Reading a Binder Interface on Carbon Monoxide Dehydrogenase Subunit G

The target is carbon monoxide dehydrogenase subunit G from Intrasporangiaceae; the sequence shown may be one domain of it. The binder is a minibinder of 65 residues. Every structure and every outcome below is computed from models, not measured, so each effect on binding is a prediction.

Target sequence: MTSFSTSTRSAATVTASPEAVWAAITDPDQVARMTPFLSKVTPCGEHWVWEMTKVPVLGASFSFTFTERMTFDEPHRMEFVHDPAAATKEESAGVEGWYALTPRGEGTRLETSMAITVDLPFPGLTRPAVSAAMKGVVTVMGQRFAQNLLHHLGARSA
Starting design: SDARFAGLSRVNREAIAELYVIARRAVRALKRQGLLDYGGRSEEEMVERFVVYLLKVAVAPGPLQ

In silico complex, binder last:
Amino acid sequence: MTSFSTSTRSAATVTASPEAVWAAITDPDQVARMTPFLSKVTPCGEHWVWEMTKVPVLGASFSFTFTERMTFDEPHRMEFVHDPAAATKEESAGVEGWYALTPRGEGTRLETSMAITVDLPFPGLTRPAVSAAMKGVVTVMGQRFAQNLLHHLGARSA
Amino acid sequence: SDARFAGLSRVNREAIAELYVIARRAVRALKRQGLLDYGGRSEEEMVERFVVYLLKVAVAPGPLQ
């Protein structure tokens, strides 16, 4: 097993208020609806437990769980960090990052930063190709989350 | 492809299709570089194995693009 990482940072101005954006991204059920492959997000104390939808690949069904320690500074900033010590079972992937909201007229500047680390059974020589694939996944998933968030809010990005 | 994913939501069906595109590109690149041995498996089987790994990445909260 080798650890592989990718990171992204982005910003957009959206036509929804900071309060509306905050309500959407801090509602576990709404986050699950907006995030591809996510079945459920369960708050437990300072943690959110993220459970993947079972996906049928290789003649079997795959699902993963991530346990994240959450920090909220309403309505300005949400932070998350992988906390495997709080997990009930071994977790081979995790994410850390933040969302930051700044008022922009009647809308919101939404800034995000995220780093994902996964353990994969590939040698270190594969890192350029594997990291490029991971970056592609993060990009596509971020675009879909963004589309779903804007649809939920009835908002546009500028 | 289509039939086995019929039980997924439309969002998840579209997302899994994109993972397959990404996985196929990665598998082909690794094979071309001599860094991946199919061990008698087909390319499609290797792509599906790689999709399982990419699913670990896909469920993380994504930044806006």

How does the starting design sit? Two helices do most of the work. On helix 1, the binder's Ile16 and Leu19 rest against the target's Phe37, while Glu14 and Glu18 form salt bridges with the target's Arg144. On helix 2, the binder's Phe50, Val52, Leu54, Leu55 and Val57 cover a largely greasy surface that includes the target's Phe62, Phe122, Ala133 and Val137. The binder's C-terminal tail reaches the target's Thr112.

Each step mutates the best design so far. A mutation is carried forward only if it is predicted to improve binding; otherwise it is set aside.

1. Q: Leucine 64 to alanine trims the binder's tail. The leucine touches the target's Leu110 and Ala146, and its backbone hydrogen-bonds to Ser10 and Thr112. Does the tail need that bulk?
A: Predicted binding stays about the same, and the mutation is set aside. Ala64 keeps only faint contact with the target's Ser10, Gly142 and Gln143. The leucine's contacts here probably add little.

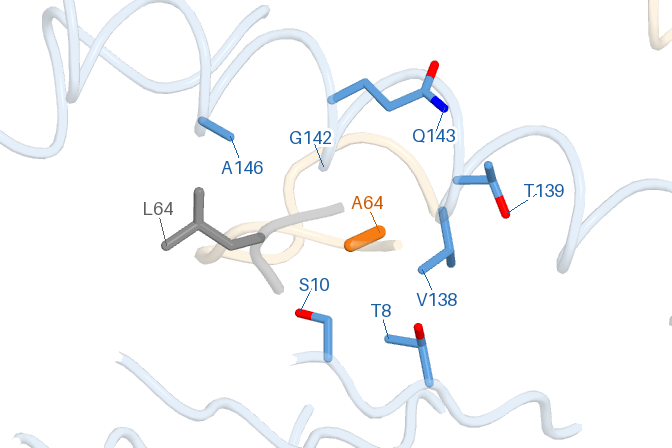
Close-up of leucine 64 to alanine, with the old side chain in gray, the new one in orange and target residues including Ser10, Gly142 and Gln143 in blue. Here and below, any dashes link polar atoms that lie close in one sampled model; only those that persist from model to model count as bonds in the text.

2. Q: Leucine 8 to phenylalanine enlarges a loop residue near the start of the binder. The leucine only grazes the target's Thr53, Lys54 and Pro56. Does an aromatic ring find more to hold?
A: It does find more, but no change in binding is predicted, so leucine stays. Phe8 rests against the target's Val55 and Pro56. Elsewhere, the binder's Phe50 loses its contact with Val130, which may offset the gain.

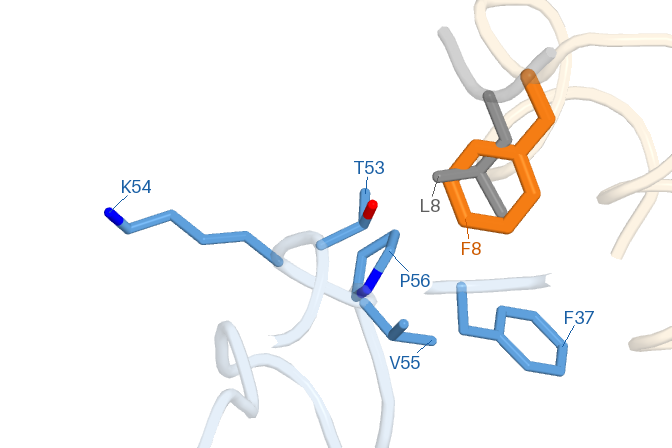
Close-up of leucine 8 to phenylalanine, with the target's Phe37, Thr53, Lys54, Val55 and Pro56.

3. Q: Glutamate 14 to isoleucine removes a charge from helix 1. The glutamate forms a salt bridge with the target's Arg144. What does losing it cost?
A: Nothing that the prediction registers: binding is expected to hold level, and the best design so far keeps its glutamate. Ile14 has only a slight contact with Arg144. The binder's Glu18 still pairs with that arginine, which may cover the loss.

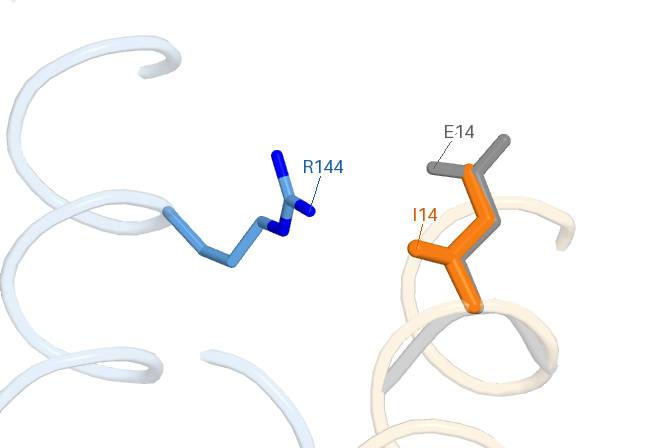
Close-up of glutamate 14 to isoleucine, with the target's Arg144.

4. Q: Lysine 56 to arginine swaps one positive side chain for another on helix 2. The lysine lies against the target's Phe64 and hydrogen-bonds to Ser92. Is arginine a fair substitute?
A: By prediction, yes: binding is about the same, and lysine is retained. Arg56 still touches Phe64 but hydrogen-bonds to the backbone of the target's Asp119 instead of to Ser92. One polar contact seems to replace another.

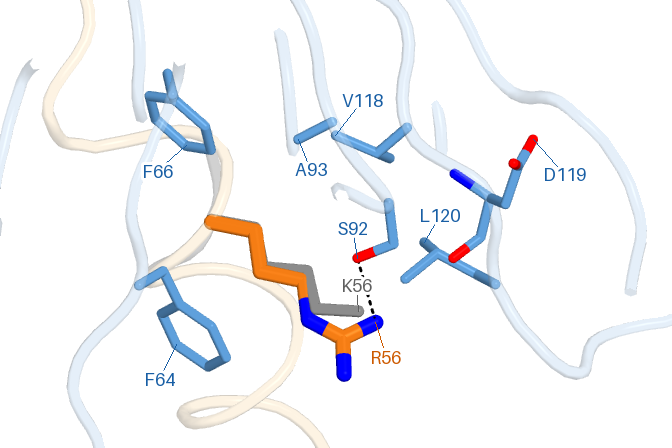
Close-up of lysine 56 to arginine, with the target's Phe64, Ser92 and Asp119 among the residues drawn.

5. Q: Isoleucine 16 to leucine changes the shape of a helix 1 side chain, not its size. The isoleucine rests on the target's Phe37. Does shape matter here?
A: The modelled effect on binding is neutral, and isoleucine remains. Leu16 keeps Phe37 and adds Val55, while the binder's Val11 loses its contact with Pro36. Both side chains are greasy and equal in size, which fits the even result.

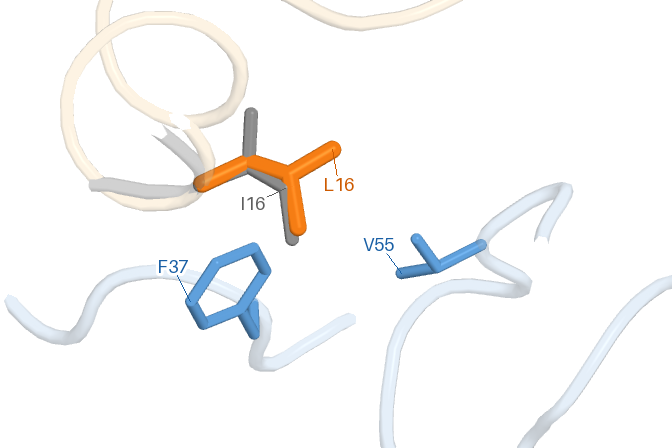
Close-up of isoleucine 16 to leucine, with the target's Phe37 and Val55.

6. Q: Valine 52 to phenylalanine puts a larger side chain on helix 2. The valine already meets the target's Val57, Leu58 and Phe62. Is there more to gain?
A: More contact, yes, but no predicted change in binding, so the valine is kept. Phe52 holds all three neighbors and adds the target's Phe64. Valine may already supply most of what this greasy patch offers.

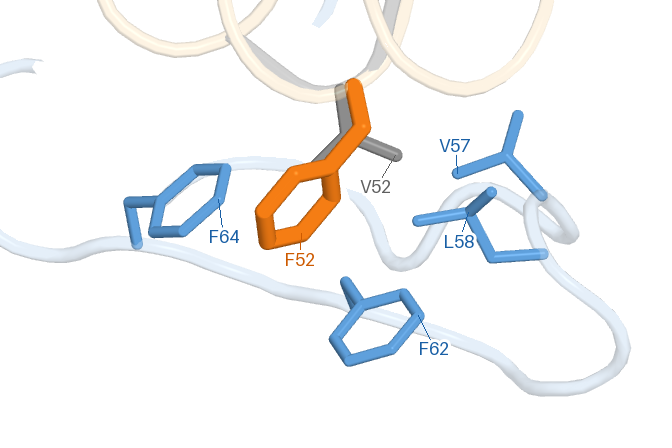
Close-up of valine 52 to phenylalanine, with the target's Val57, Leu58, Phe62 and Phe64.

7. Q: Glutamate 48 to tryptophan replaces a charged residue with a large aromatic one, early in helix 2. The glutamate touches only the target's Leu58. Does a greasy neighbor reward a greasy side chain?
A: Not visibly: predicted binding is unchanged, and glutamate stays in the best design so far. Trp48 touches both Val57 and Leu58 of the target. The match in polarity looks better, yet the contacts don't explain why it brings no gain.

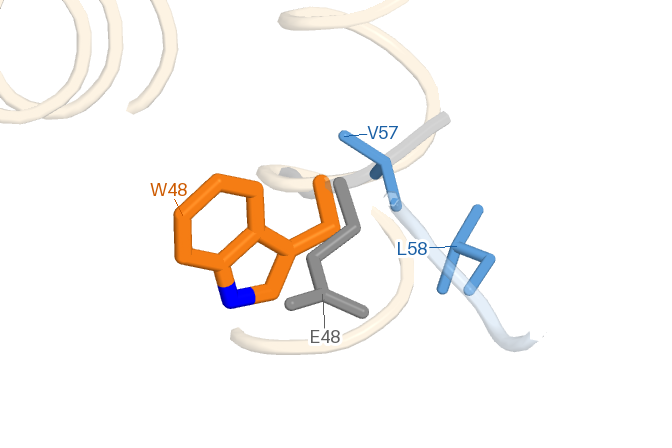
Close-up of glutamate 48 to tryptophan, with the target's Val57 and Leu58.

8. Q: Glycine 62 to alanine adds a single methyl group at the end of helix 2. The glycine's backbone hydrogen-bonds to the target's Tyr99. Can the site accept the extra group?
A: It appears so, with binding predicted to be about the same; glycine is retained all the same. Ala62 loses the hydrogen bond to Tyr99 and touches the target's Gly142, while the binder's Ala60 gains Met114. These small changes may balance out.

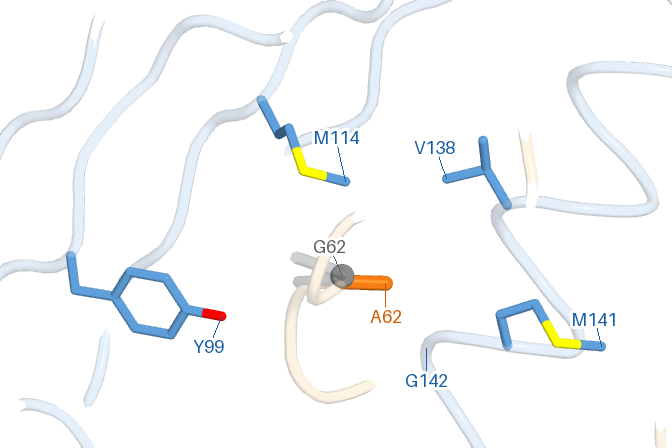
Close-up of glycine 62 to alanine, with the target's Tyr99, Met114 and Gly142 among the residues drawn.

9. Q: Two mutations come together: leucine 35 to alanine and phenylalanine 50 to tryptophan. Leu35 touches the target's Leu125 and Thr126; Phe50 touches Phe122, Val130 and Ala133. How does the pair fare?
A: The pair is predicted to impair binding and is rejected. Ala35 keeps only Leu125, and Trp50 loses Ala133. Less greasy contact is a plausible cause, but the step cannot say which mutation is responsible.

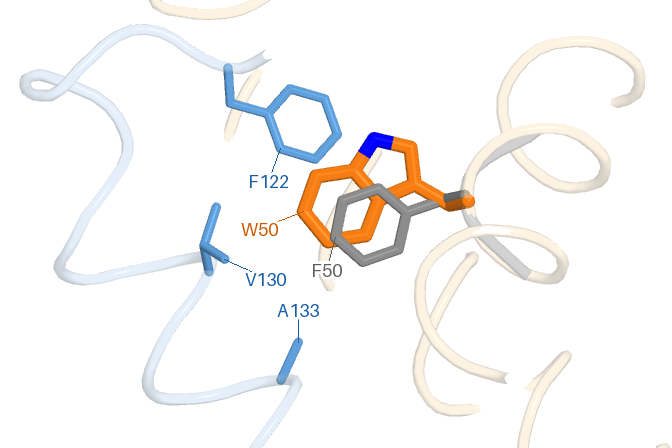
Close-up of phenylalanine 50 to tryptophan, with the target's Phe122, Val130 and Ala133.

10. Q: Leucine 55 to glutamate places a negative charge in the middle of helix 2. The leucine sits among the target's Phe37, Met52 and Val55. What happens when a charge takes its place?
A: This mutation is predicted to weaken binding, and leucine is kept. Glu55 still touches Phe37 and Val55 but loses Met52. A charged side chain is likely a poor match for such greasy neighbors.

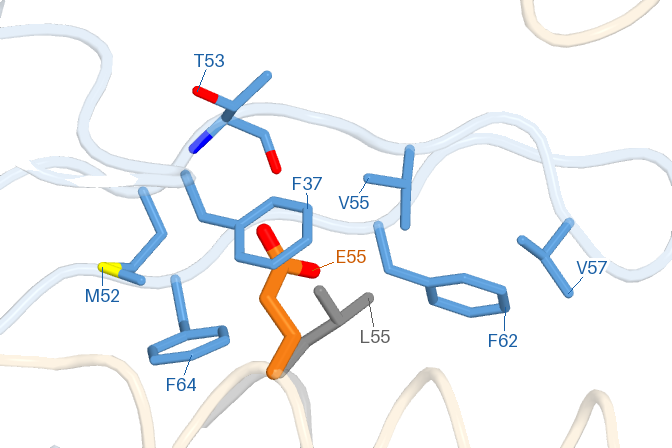
Close-up of leucine 55 to glutamate, with the target's Phe37, Met52 and Val55 among the residues drawn.

11. Q: Alanine 15 to lysine is paired with leucine 35 to isoleucine. Ala15 touches the target's Phe37 and Met141; Leu35 touches Leu125 and Thr126. Can helix 1 take a positive charge here?
A: Together they leave predicted binding about level, and neither is carried forward. Lys15 adds contacts with Pro36 and Arg144 of the target, though it shares the arginine's charge, and the binder's Glu18 loses its salt bridge there. Ile35 keeps only Leu125. Lysine's longer reach may make up for the unfavorable charge.

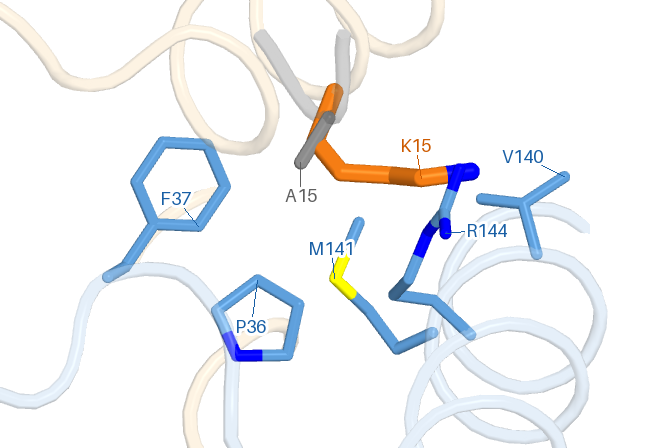
Close-up of alanine 15 to lysine, with the target's Pro36, Phe37, Met141 and Arg144 among the residues drawn.

12. Q: Asparagine 12 to leucine trades a polar side chain for a greasy one. The asparagine touches the target's Phe37 and hydrogen-bonds to its backbone. Which matters more, the bond or the bulk?
A: The prediction shows no preference, and the best design so far keeps asparagine. Leu12 loses the hydrogen bond but touches Pro36, Phe37 and Thr53 of the target. Greasy contact probably compensates for the lost bond.

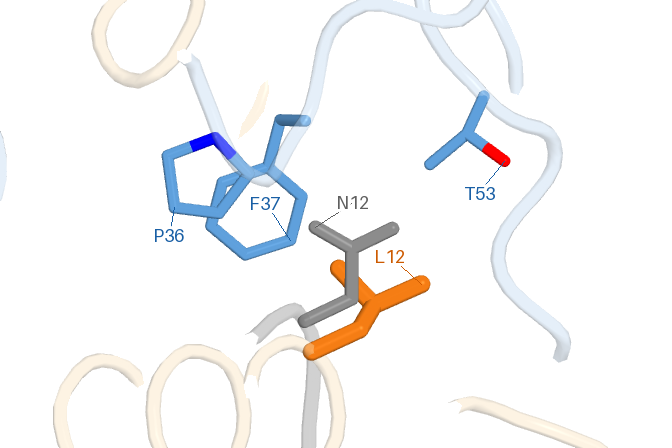
Close-up of asparagine 12 to leucine, with the target's Pro36, Phe37 and Thr53.

13. Q: Valine 11 to glutamate brings a negative charge to helix 1. The valine touches only the target's Pro36. Is a charge welcome at this spot?
A: Yes: alone, this mutation is predicted to improve binding, and it becomes part of the best design so far. Glu11 keeps Pro36 and gains a hydrogen bond to the target's Asn148. That new polar partner is the likeliest reason.

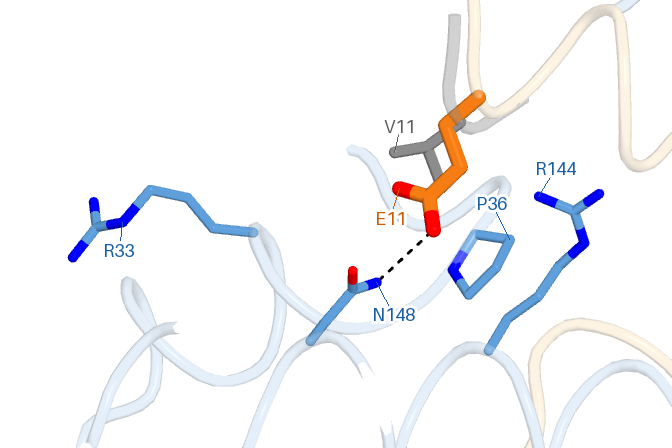
Close-up of valine 11 to glutamate, with the target's Arg33, Pro36, Arg144 and Asn148.

14. Q: With Glu11 in place, alanine 15 to valine and proline 61 to serine are made together. Ala15 now touches the target's Phe37, and Pro61 touches Trp50. What does the pair do?
A: It is predicted to strengthen binding, and both mutations are carried forward. Val15 reaches the target's Pro36, Phe37 and Arg144. Ser61 meets Ile116 instead of Trp50, which the binder's Pro63 now touches. Val15's added greasy surface may help, but the two effects cannot be separated.

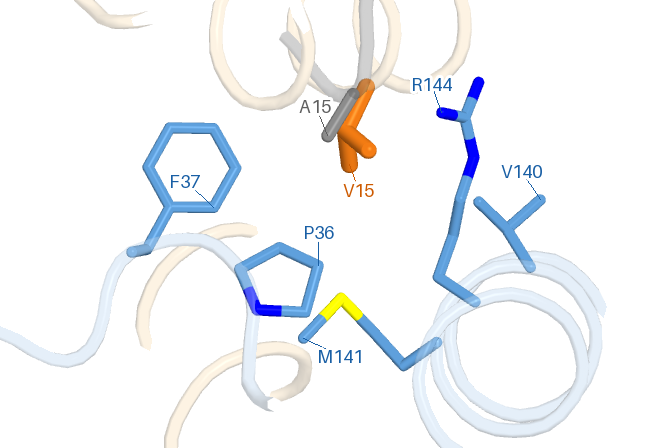
Close-up of alanine 15 to valine, with the target's Pro36, Phe37 and Arg144 among the residues drawn.

15. Q: Valine 15 to leucine joins leucine 64 to tyrosine. Val15 has the contacts just described. Leu64 now touches the target's Trp50, Phe80, Val95, Tyr99 and Met114, with backbone hydrogen bonds to Tyr99 and Thr112. Does more size at both places help?
A: Binding is predicted to be about the same, so Val15 and Leu64 remain. Leu15 adds the target's Val140. Tyr64 gains Ile25, Val31, Met78 and Phe145 and a hydrogen bond to the backbone of Ile25, but loses Val95, Met114 and its backbone bond to Tyr99. Losses may cancel gains.

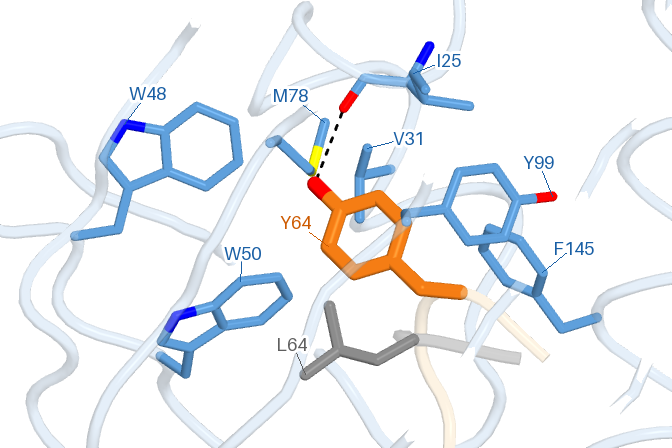
Close-up of leucine 64 to tyrosine, with the target's Ile25, Val31, Trp50, Met78, Tyr99 and Phe145 among the residues drawn.

16. Q: Asparagine 12 to aspartate is combined with leucine 64 to alanine. Asn12 touches the target's Phe37 and hydrogen-bonds to its backbone; Leu64 has the broad contacts of the previous step. Is either side chain essential?
A: Apparently not, since predicted binding does not shift; the best design so far is unchanged. Asp12 keeps both of Asn12's contacts. Ala64 retains only Met114, while the binder's Pro63 gains Phe80 and Val95, perhaps covering part of the loss.

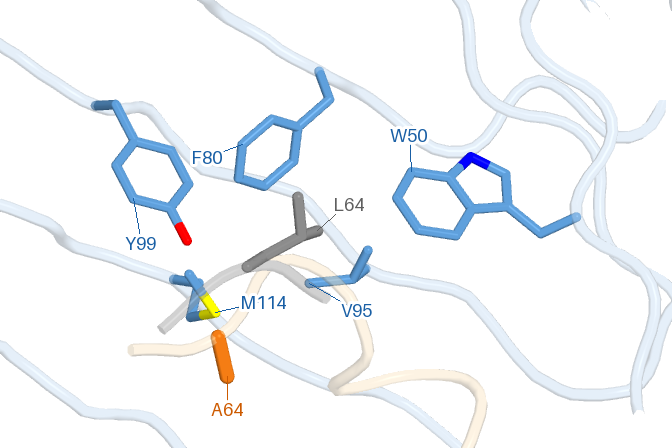
Close-up of leucine 64 to alanine, with the target's Trp50, Phe80, Val95, Tyr99 and Met114.

17. Q: Leucine 35 to phenylalanine enlarges the loop between the helices. The leucine touches the target's Leu125 and Thr126. Does a ring improve on it?
A: No difference in binding is predicted, and leucine is kept. Phe35 touches the same two residues, and the binder's Leu30 gains Phe122. The ring seems to do the same job as leucine.

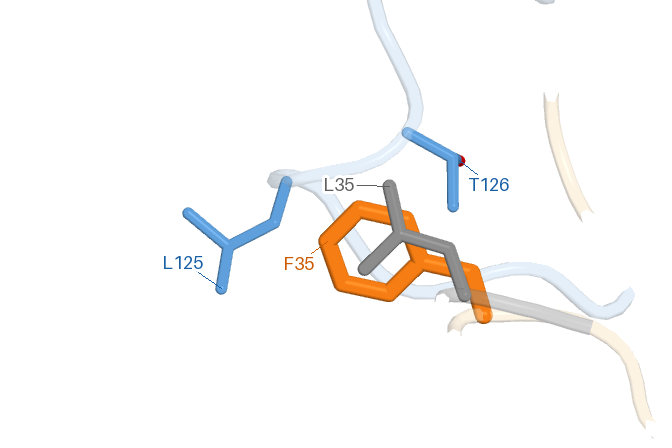
Close-up of leucine 35 to phenylalanine, with the target's Leu125 and Thr126.

The overall best is therefore the design from step 14, which carries valine 11 to glutamate, alanine 15 to valine and proline 61 to serine. It is predicted to bind better than the starting design, and its modelled interface is a confident one.

Final design: SDARFAGLSRENREVIAELYVIARRAVRALKRQGLLDYGGRSEEEMVERFVVYLLKVAVASGPLQ

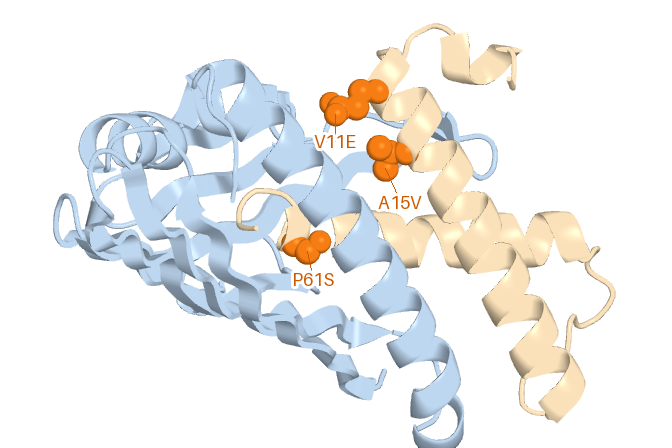
The whole final complex, with the target in pale blue, the binder in pale orange and the side chains that differ from the start as orange spheres.

What does this target want from a binder? The predictions favor a greasy core on helix 2. Position 55 carries the clearest warning: it faces the target's Phe37, Met52 and Val55, and a charge there is predicted to weaken binding. Position 52 accepts valine or phenylalanine.

At the edge of helix 1, they favor a polar side chain at position 11, where glutamate can reach the target's Asn148. Glu14 and Glu18 suit Arg144 by charge, though losing Glu14 alone costs nothing in the prediction. Position 15 does well with valine, but that gain came together with Ser61, so its share is uncertain; lysine and leucine, each tested with a second mutation, brought no gain.

Positions 8, 12, 16, 48, 56, 62 and 64 look tolerant of the changes tried. Position 35 accepts phenylalanine, and isoleucine shows no cost in its paired test. Be wary of combining alanine 35 with tryptophan 50, although which one does the harm is unknown. Above all, extra contacts alone are no guarantee: several larger side chains touch more of the target without any predicted gain.